User: How can a small helical protein grip a surface where a few nonpolar side chains sit among many charged ones? The target is a putative polyketide cyclase from Streptomyces, and the binder has 77 residues.

Target sequence: MYQNLIVARMDPAEADSVAKIFAESDASDLPHRIGVSRRTLWRFHDLYFHLVEGEEDITPNLYRARSHPLYEDIHVKLARHIRPYDPAWSEPKDAMASPFYTWENRR

Starting binder: SASDFAGLSKEERRERYIKILKTVLIKLIKRIIEIIKEIIENKKQGASEEKIEELIEELKLQIKVFKNVVKLLKEAQ

Modelled complex:
Amino acid sequence: MYQNLIVARMDPAEADSVAKIFAESDASDLPHRIGVSRRTLWRFHDLYFHLVEGEEDITPNLYRARSHPLYEDIHVKLARHIRPYDPAWSEPKDAMASPFYTWENRR
Amino acid sequence: SASDFAGLSKEERRERYIKILKTVLIKLIKRIIEIIKEIIENKKQGASEEKIEELIEELKLQIKVFKNVVKLLKEAQ
Repeated sequence: MYQNLIVARMDPAEADSVAKIFAESDASDLPHRIGVSRRTLWRFHDLYFHLVEGEEDITPNLYRARSHPLYEDIHVKLARHIRPYDPAWSEPKDAMASPFYTWENRR
Repeated sequence: SASDFAGLSKEERRERYIKILKTVLIKLIKRIIEIIKEIIENKKQGASEEKIEELIEELKLQIKVFKNVVKLLKEAQ
């Protein structure tokens, strides 16, 4: 299972609105097109954490999906609520956290 | 800077949102026109009914999203 962790800013009071937007989008073909197996959203103060899990790294399919109308639909809906953590943000990978330690219980 | 990002007024956020909506709307219009042209060309070339139906379904999806973006733009203005 591959993981991508997206970090951004959100007023915590807007979490229900964001969840509704994702619920709508997740009922469409878009998660299948990107290869999303599981989506989990966390809030902490003004921080937004978005964990995407897939059987493969979803990044190539995510970049291809940026031109798809279903992606543009959720993008415009989220843009009112989710803001870049870094104002220099220009593309999706700029919001992706880098893993630097992993441990698994193999027993 | 982080202060500039955090300090955007409600009106500045609305203006940025409207700009995003307009940018997406232009992209959708261009894709709709491209699909219409593709349908016309495929009909001229005698393409299969299945191919034409695929293009029509793509067009319907583009139009559905286009209408939603127009609605959001009207609400934001």

Reply: It must bury nonpolar surface without stranding charges. The site is mostly helical, with target P69, L70, V76 and A79 interspersed with E72, D73, K77 and R80, and the binder meets it mainly through its second and third helices. All structures and binding outcomes here are predictions from modelling, not measurements.

User: Each round mutates the parent sequence, the best binder so far. What does S1Q/R31H/V65A do? S1 has no steady contact, R31 bonds to target E72 and the S67 backbone, and V65 rests on target P69 and D73.

Reply: Computed binding goes down, and no reliable pose emerges. Shortening both R31 and V65 may sacrifice polar and nonpolar contacts together.

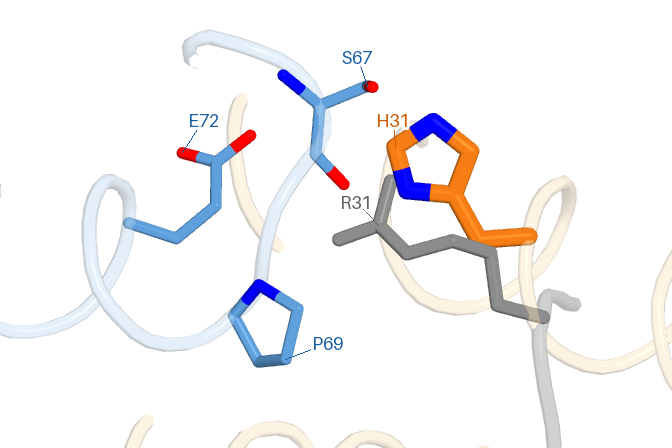
R31H near target S67, P69 and E72, with the old side chain gray, the new one orange and target residues blue. These views use one predicted model apiece and draw its polar contacts as dashes; the text counts only contacts that most of the models share.

User: And A2D/F5H/L21R? A2 is free, F5 touches target R9 and P87, and L21 touches target V76.

Reply: This is predicted to be deleterious, again without a trustworthy pose. A charge against valine could be costly, but its effect is not isolated.

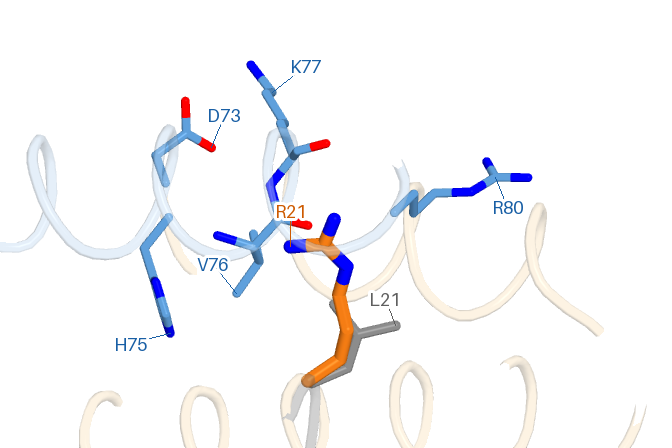
L21R laid onto the earlier pose, near target D73, H75, V76, K77 and R80.

User: What about F5A/V24R/N68L? Besides changing F5, it replaces V24, against target E72 and V76, and N68, hydrogen-bonded to target D73.

Reply: The combination is expected to reduce affinity. The model cannot place the binder with confidence, so no contacts show which mutation matters.

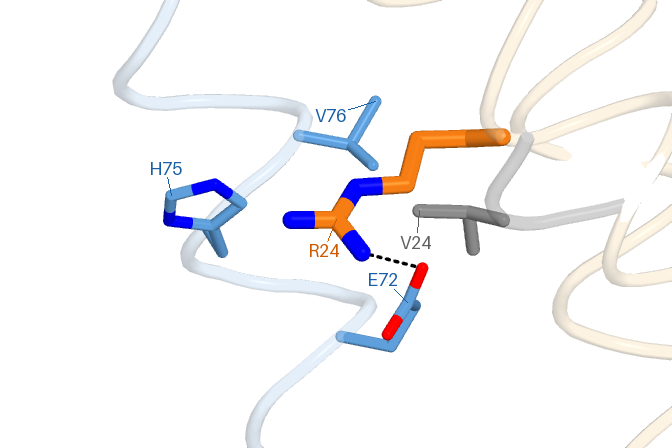
V24R near target E72, H75 and V76.

User: Next is L8M/I20F. L8 makes no steady contact, and I20 lies against target A79.

Reply: Computed binding goes up, and this becomes the parent sequence. F20 spreads across target H75, V76 and A79, while binder R13 moves away from the like charge of target R83. Since M8 stays out of contact, the broad ring is the likelier contributor.

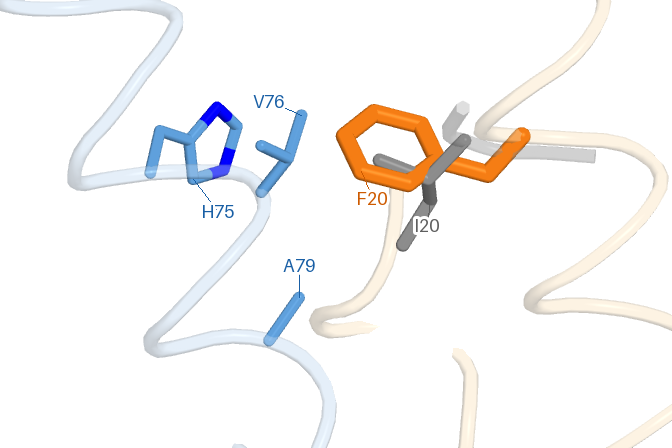
I20F near target H75, V76 and A79.

User: How does S3G/L61V/A76S fare? S3 is free, L61 covers target P69 and L70, and binder A76 grazes target R80.

Reply: It is predicted to be deleterious. V61 keeps the same partners, S76 has none, and binder V24 loses target E72. Valine may fill the space less well, and glycine and serine generally favor helices less.

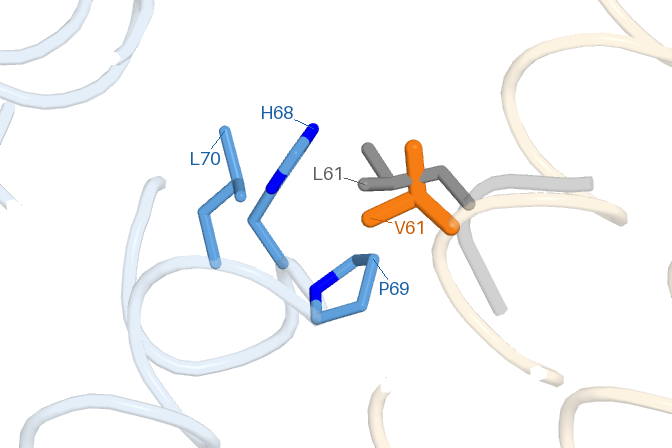
L61V near target H68, P69 and L70.

User: What about Q62W alone? Q62 touches target P69.

Reply: Computed binding goes up sharply, and W62 is carried forward. It lies across target S67, H68, P69 and E72. The large, flat indole probably buries surface that glutamine leaves exposed, outweighing a few contacts lost along the binder's second helix.

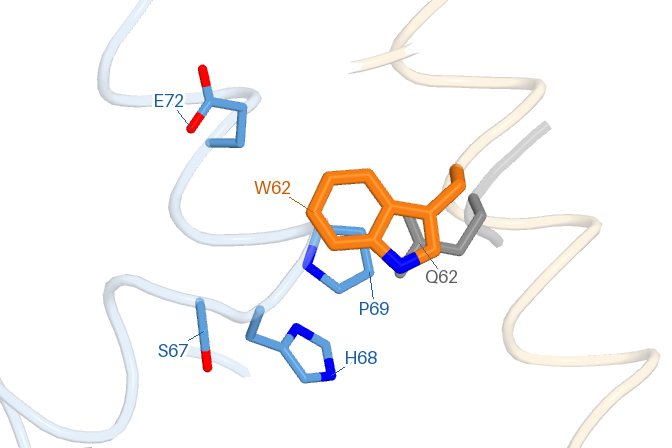
Q62W near target S67, H68, P69 and E72.

User: And V24S/L61Y? V24 now sits on target V76, and L61 on target P69.

Reply: The pair is expected to reduce affinity greatly, and leaves no dependable pose. Serine may give up nonpolar cover, or tyrosine may crowd the proline.

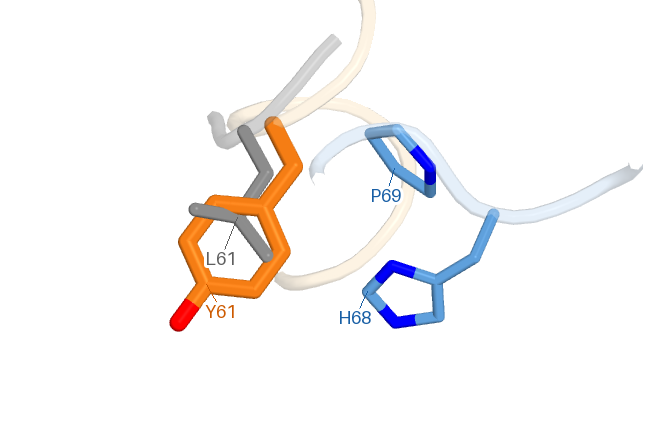
L61Y near target H68 and P69.

User: What does L61V/A76S do on this parent sequence? L61 touches target P69, and binder A76 just reaches target R80.

Reply: Computed binding goes down. V61 still meets the proline and S76 loses its faint contact. The second helix gains contacts, but binder W62 loses target E72. The pair thus looks unfavorable even without S3G, though either member could be responsible.

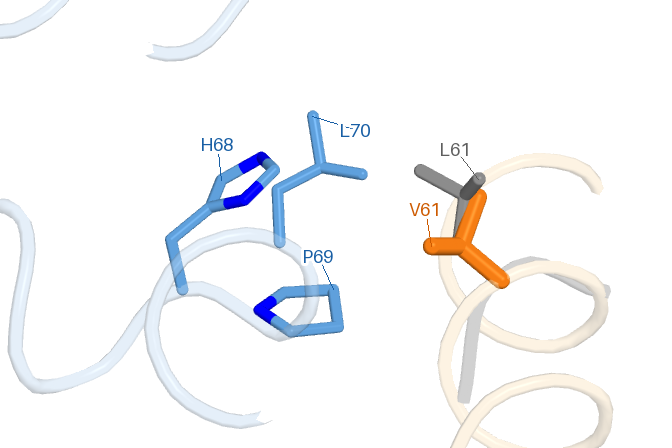
L61V beside target H68, P69 and L70.

User: What about F20L? F20 currently covers target V76 and A79.

Reply: This mutation is predicted to be deleterious. L20 only brushes target A79, and although binder L21 regains target V76, binder V65 loses target E72. Being nonpolar seems insufficient here, as both leucine and isoleucine cover less than the ring.

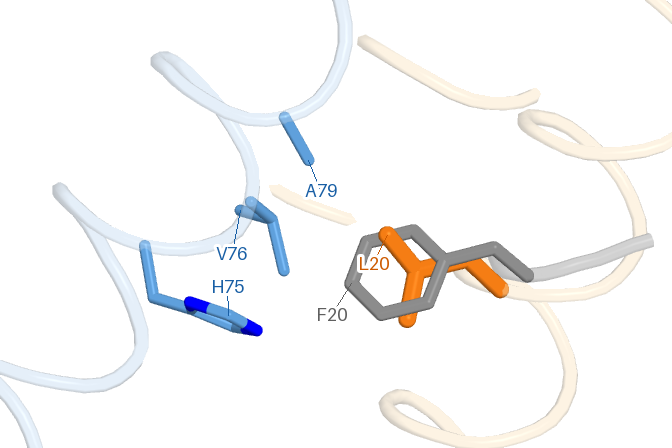
F20L near target H75, V76 and A79.

User: Next is R13S/Y17N/N68L. R13 is close to target R83, and N68 bonds to target D73. Y17 lies on target A79 and R80 and hydrogen-bonds to the V76 backbone.

Reply: Computed binding goes down. S13 hardly touches target R83, N17 keeps only target R80, and L68 settles against target D73, V76 and K77. Losing tyrosine's ring and hydrogen bond plausibly outweighs any relief of charge repulsion.

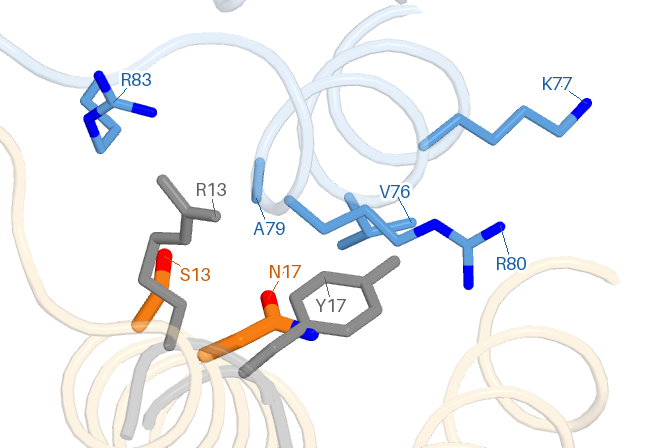
Y17N and R13S near target V76, K77, A79, R80 and R83.

User: And A6F? A6 has no steady contact.

Reply: It is predicted to be neutral, so the parent sequence stays. F6 reaches target R9, but this peripheral contact apparently adds little.

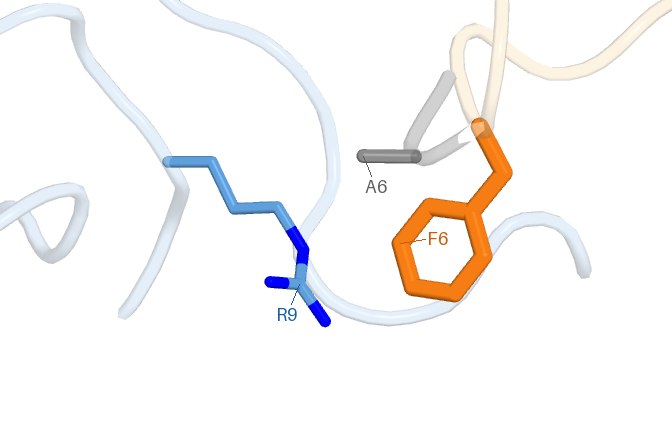
A6F near target R9, with the old binder laid onto the new pose.

User: What about A6F/V24R/N68L? A6 is free, V24 touches target V76, and N68 bonds to target D73.

Reply: Together they are expected to enhance affinity, and all are carried forward. R24 forms a salt bridge with target E72 while still lying on V76. L68 covers target D73, V76 and K77, and F6 meets target R9. As A6F alone changes little, R24 and L68 are the likelier contributors. Both appeared with F5A in an unfavorable round on the starting binder, so their context seems to matter.

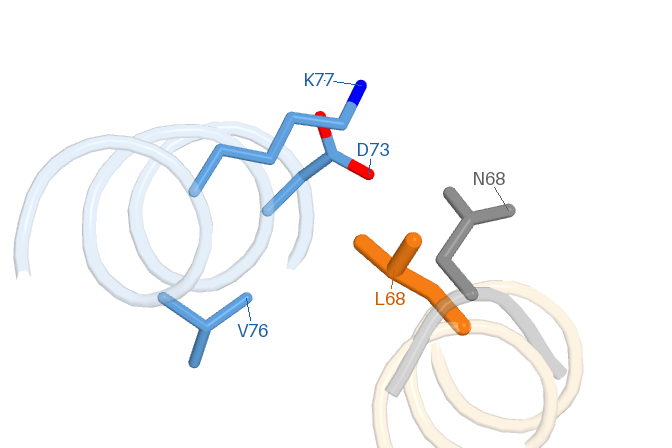
N68L near target D73, V76 and K77.

User: How does Y17L/W62H/L72W fare? Y17 holds target A79, R80 and the V76 backbone, W62 spans target S67, H68, P69 and E72, and binder L72 grazes target V76.

Reply: Computed binding goes down steeply. H62 retains only target P69, and L17 keeps its packing but cannot hydrogen-bond through its side chain. W72 gains target V76, K77 and R80, which apparently does not compensate.

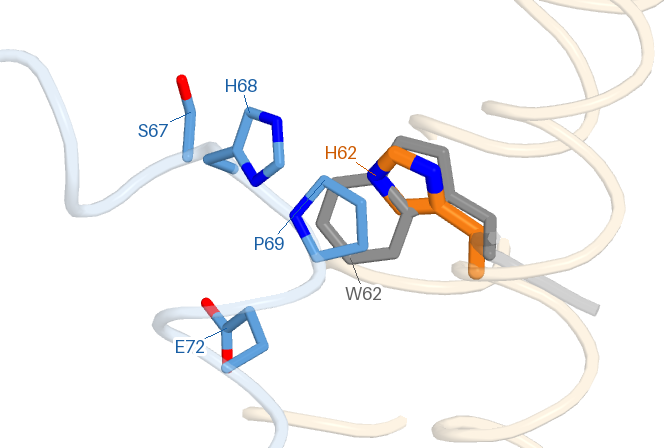
W62H near target S67, H68, P69 and E72.

User: And R13A/W62Y/L68I? R13 pairs with target E14 while near R83, W62 covers the patch around target P69, and L68 touches target D73, V76 and K77.

Reply: This is predicted to be strongly deleterious. Y62 touches target P69 and bonds to the S67 backbone, but loses H68 and E72. I68 keeps only target K77, and A13 has no salt bridge. The cost may be spread over all these losses.

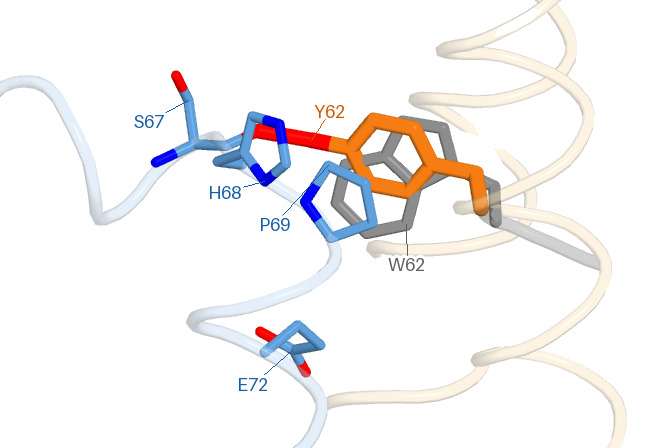
W62Y near target S67, H68, P69 and E72.

User: What about F6Y/R24T/W62L? F6 touches target R9, R24 engages target E72 and V76, and W62 lies over the same patch.

Reply: A large drop in affinity is expected. Y6 keeps target R9, but T24 scarcely reaches its partners and L62 touches only target P69. Binder K27 takes up a salt bridge with target E72. Every replacement of W62 so far shrinks its footprint, suggesting that the indole's breadth matters, though other mutations accompany each one.

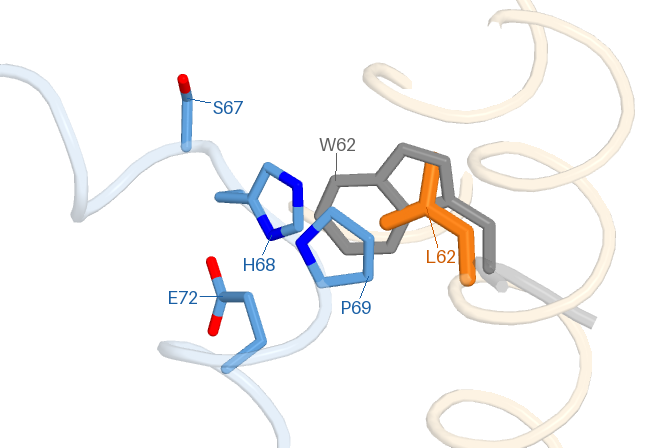
W62L near target S67, H68, P69 and E72.

User: And F6G, which removes the ring lying on target R9?

Reply: Computed binding is essentially unchanged, and the parent sequence keeps F6. G6 makes no steady contact, further evidence that this position contributes little.

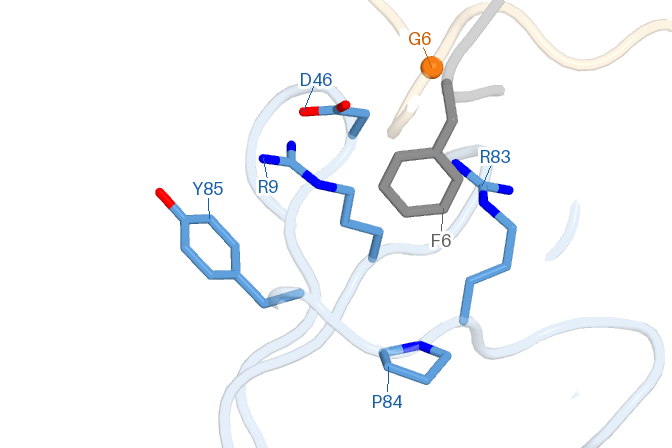
F6G near target R9, D46, R83, P84 and Y85.

User: Next is F5D/V65I/L68V. F5 touches target R9 and R83, V65 touches target P69, E72 and D73, and L68 touches target D73, V76 and K77.

Reply: The set is expected to reduce affinity. I65 keeps the same partners, whereas D5 just skims target R83 and V68 barely reaches target D73 and K77. Lost packing at binder positions 5 and 68 is a reasonable explanation.

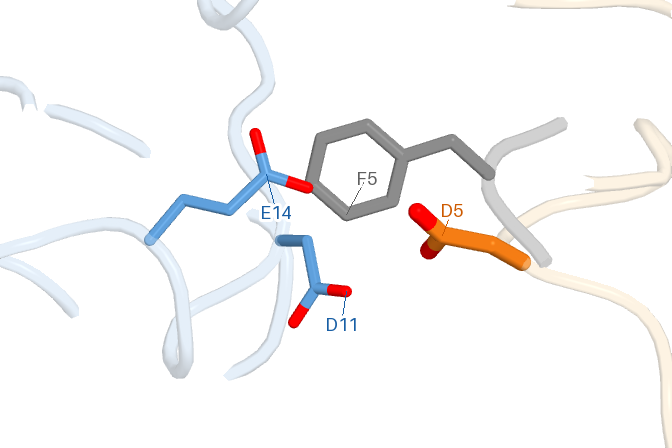
F5D near target D11 and E14, with the old binder laid onto the new pose.

User: What does L28S/E57D/E58I do? L28 grazes target E72, and neither E57 nor E58 has a steady contact.

Reply: It is predicted to be beneficial and becomes the parent sequence. I58 lies against target H68 and P69, while S28 and D57 stay clear. Binder K27 now bonds to target E72 and the R66 backbone, although Y17 loses its hydrogen bond and W62 and L68 each lose a little contact. Extra cover on the proline and the new hold of K27 probably help, but no mutation is isolated.

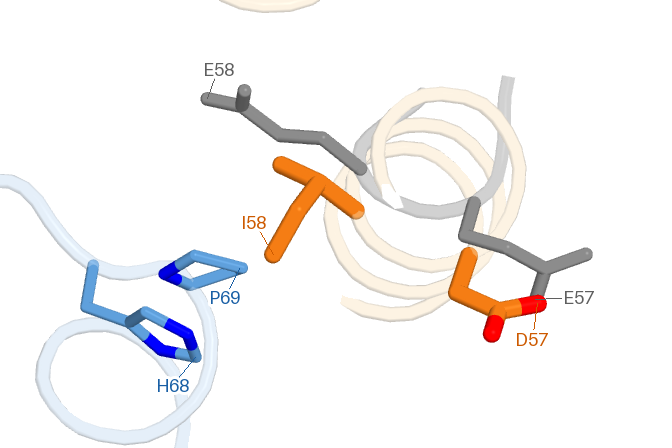
E58I and E57D near target H68 and P69.

User: Which design is best overall?

Reply: That one, with a confidently modelled interface and far better predicted binding than the start. It carries A6F/L8M/I20F/V24R/L28S/E57D/E58I/Q62W/N68L.

Final binder: SASDFFGMSKEERRERYIKFLKTRLIKSIKRIIEIIKEIIENKKQGASEEKIEELIDILKLWIKVFKLVVKLLKEAQ

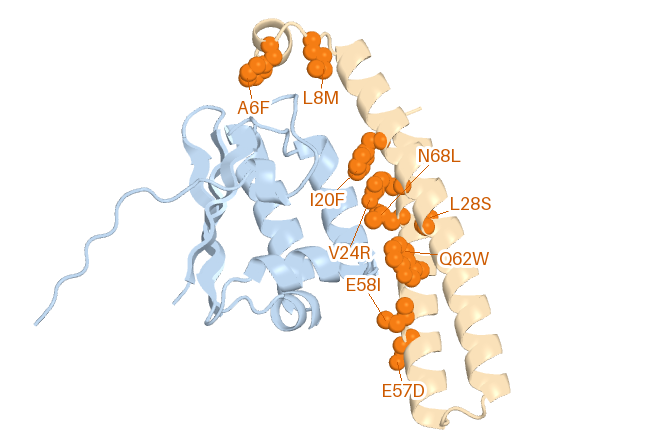
The whole final complex, with the target pale blue, the binder pale orange and side chains that differ from the start as orange spheres.

User: So what does this target want from a binder?

Reply: The predictions favor broad nonpolar cover of two patches. Around target H68 and P69, binder W62 has the clearest support, flanked by the aliphatic I58, L61 and V65. Around target V76 and A79, they favor an aromatic ring at binder position 20, with Y17 beside it and a leucine at 68 reaching to target K77. Between the patches, target E72 suits long, positive side chains such as binder R24 and K27. Binder position 6 is largely indifferent.

The predictions argue against smaller side chains at binder positions 20 and 62. With less certainty, since these mutations come in groups, they also disfavor replacing F5, Y17 or L61, short polar residues at 24, and isoleucine or valine at 68.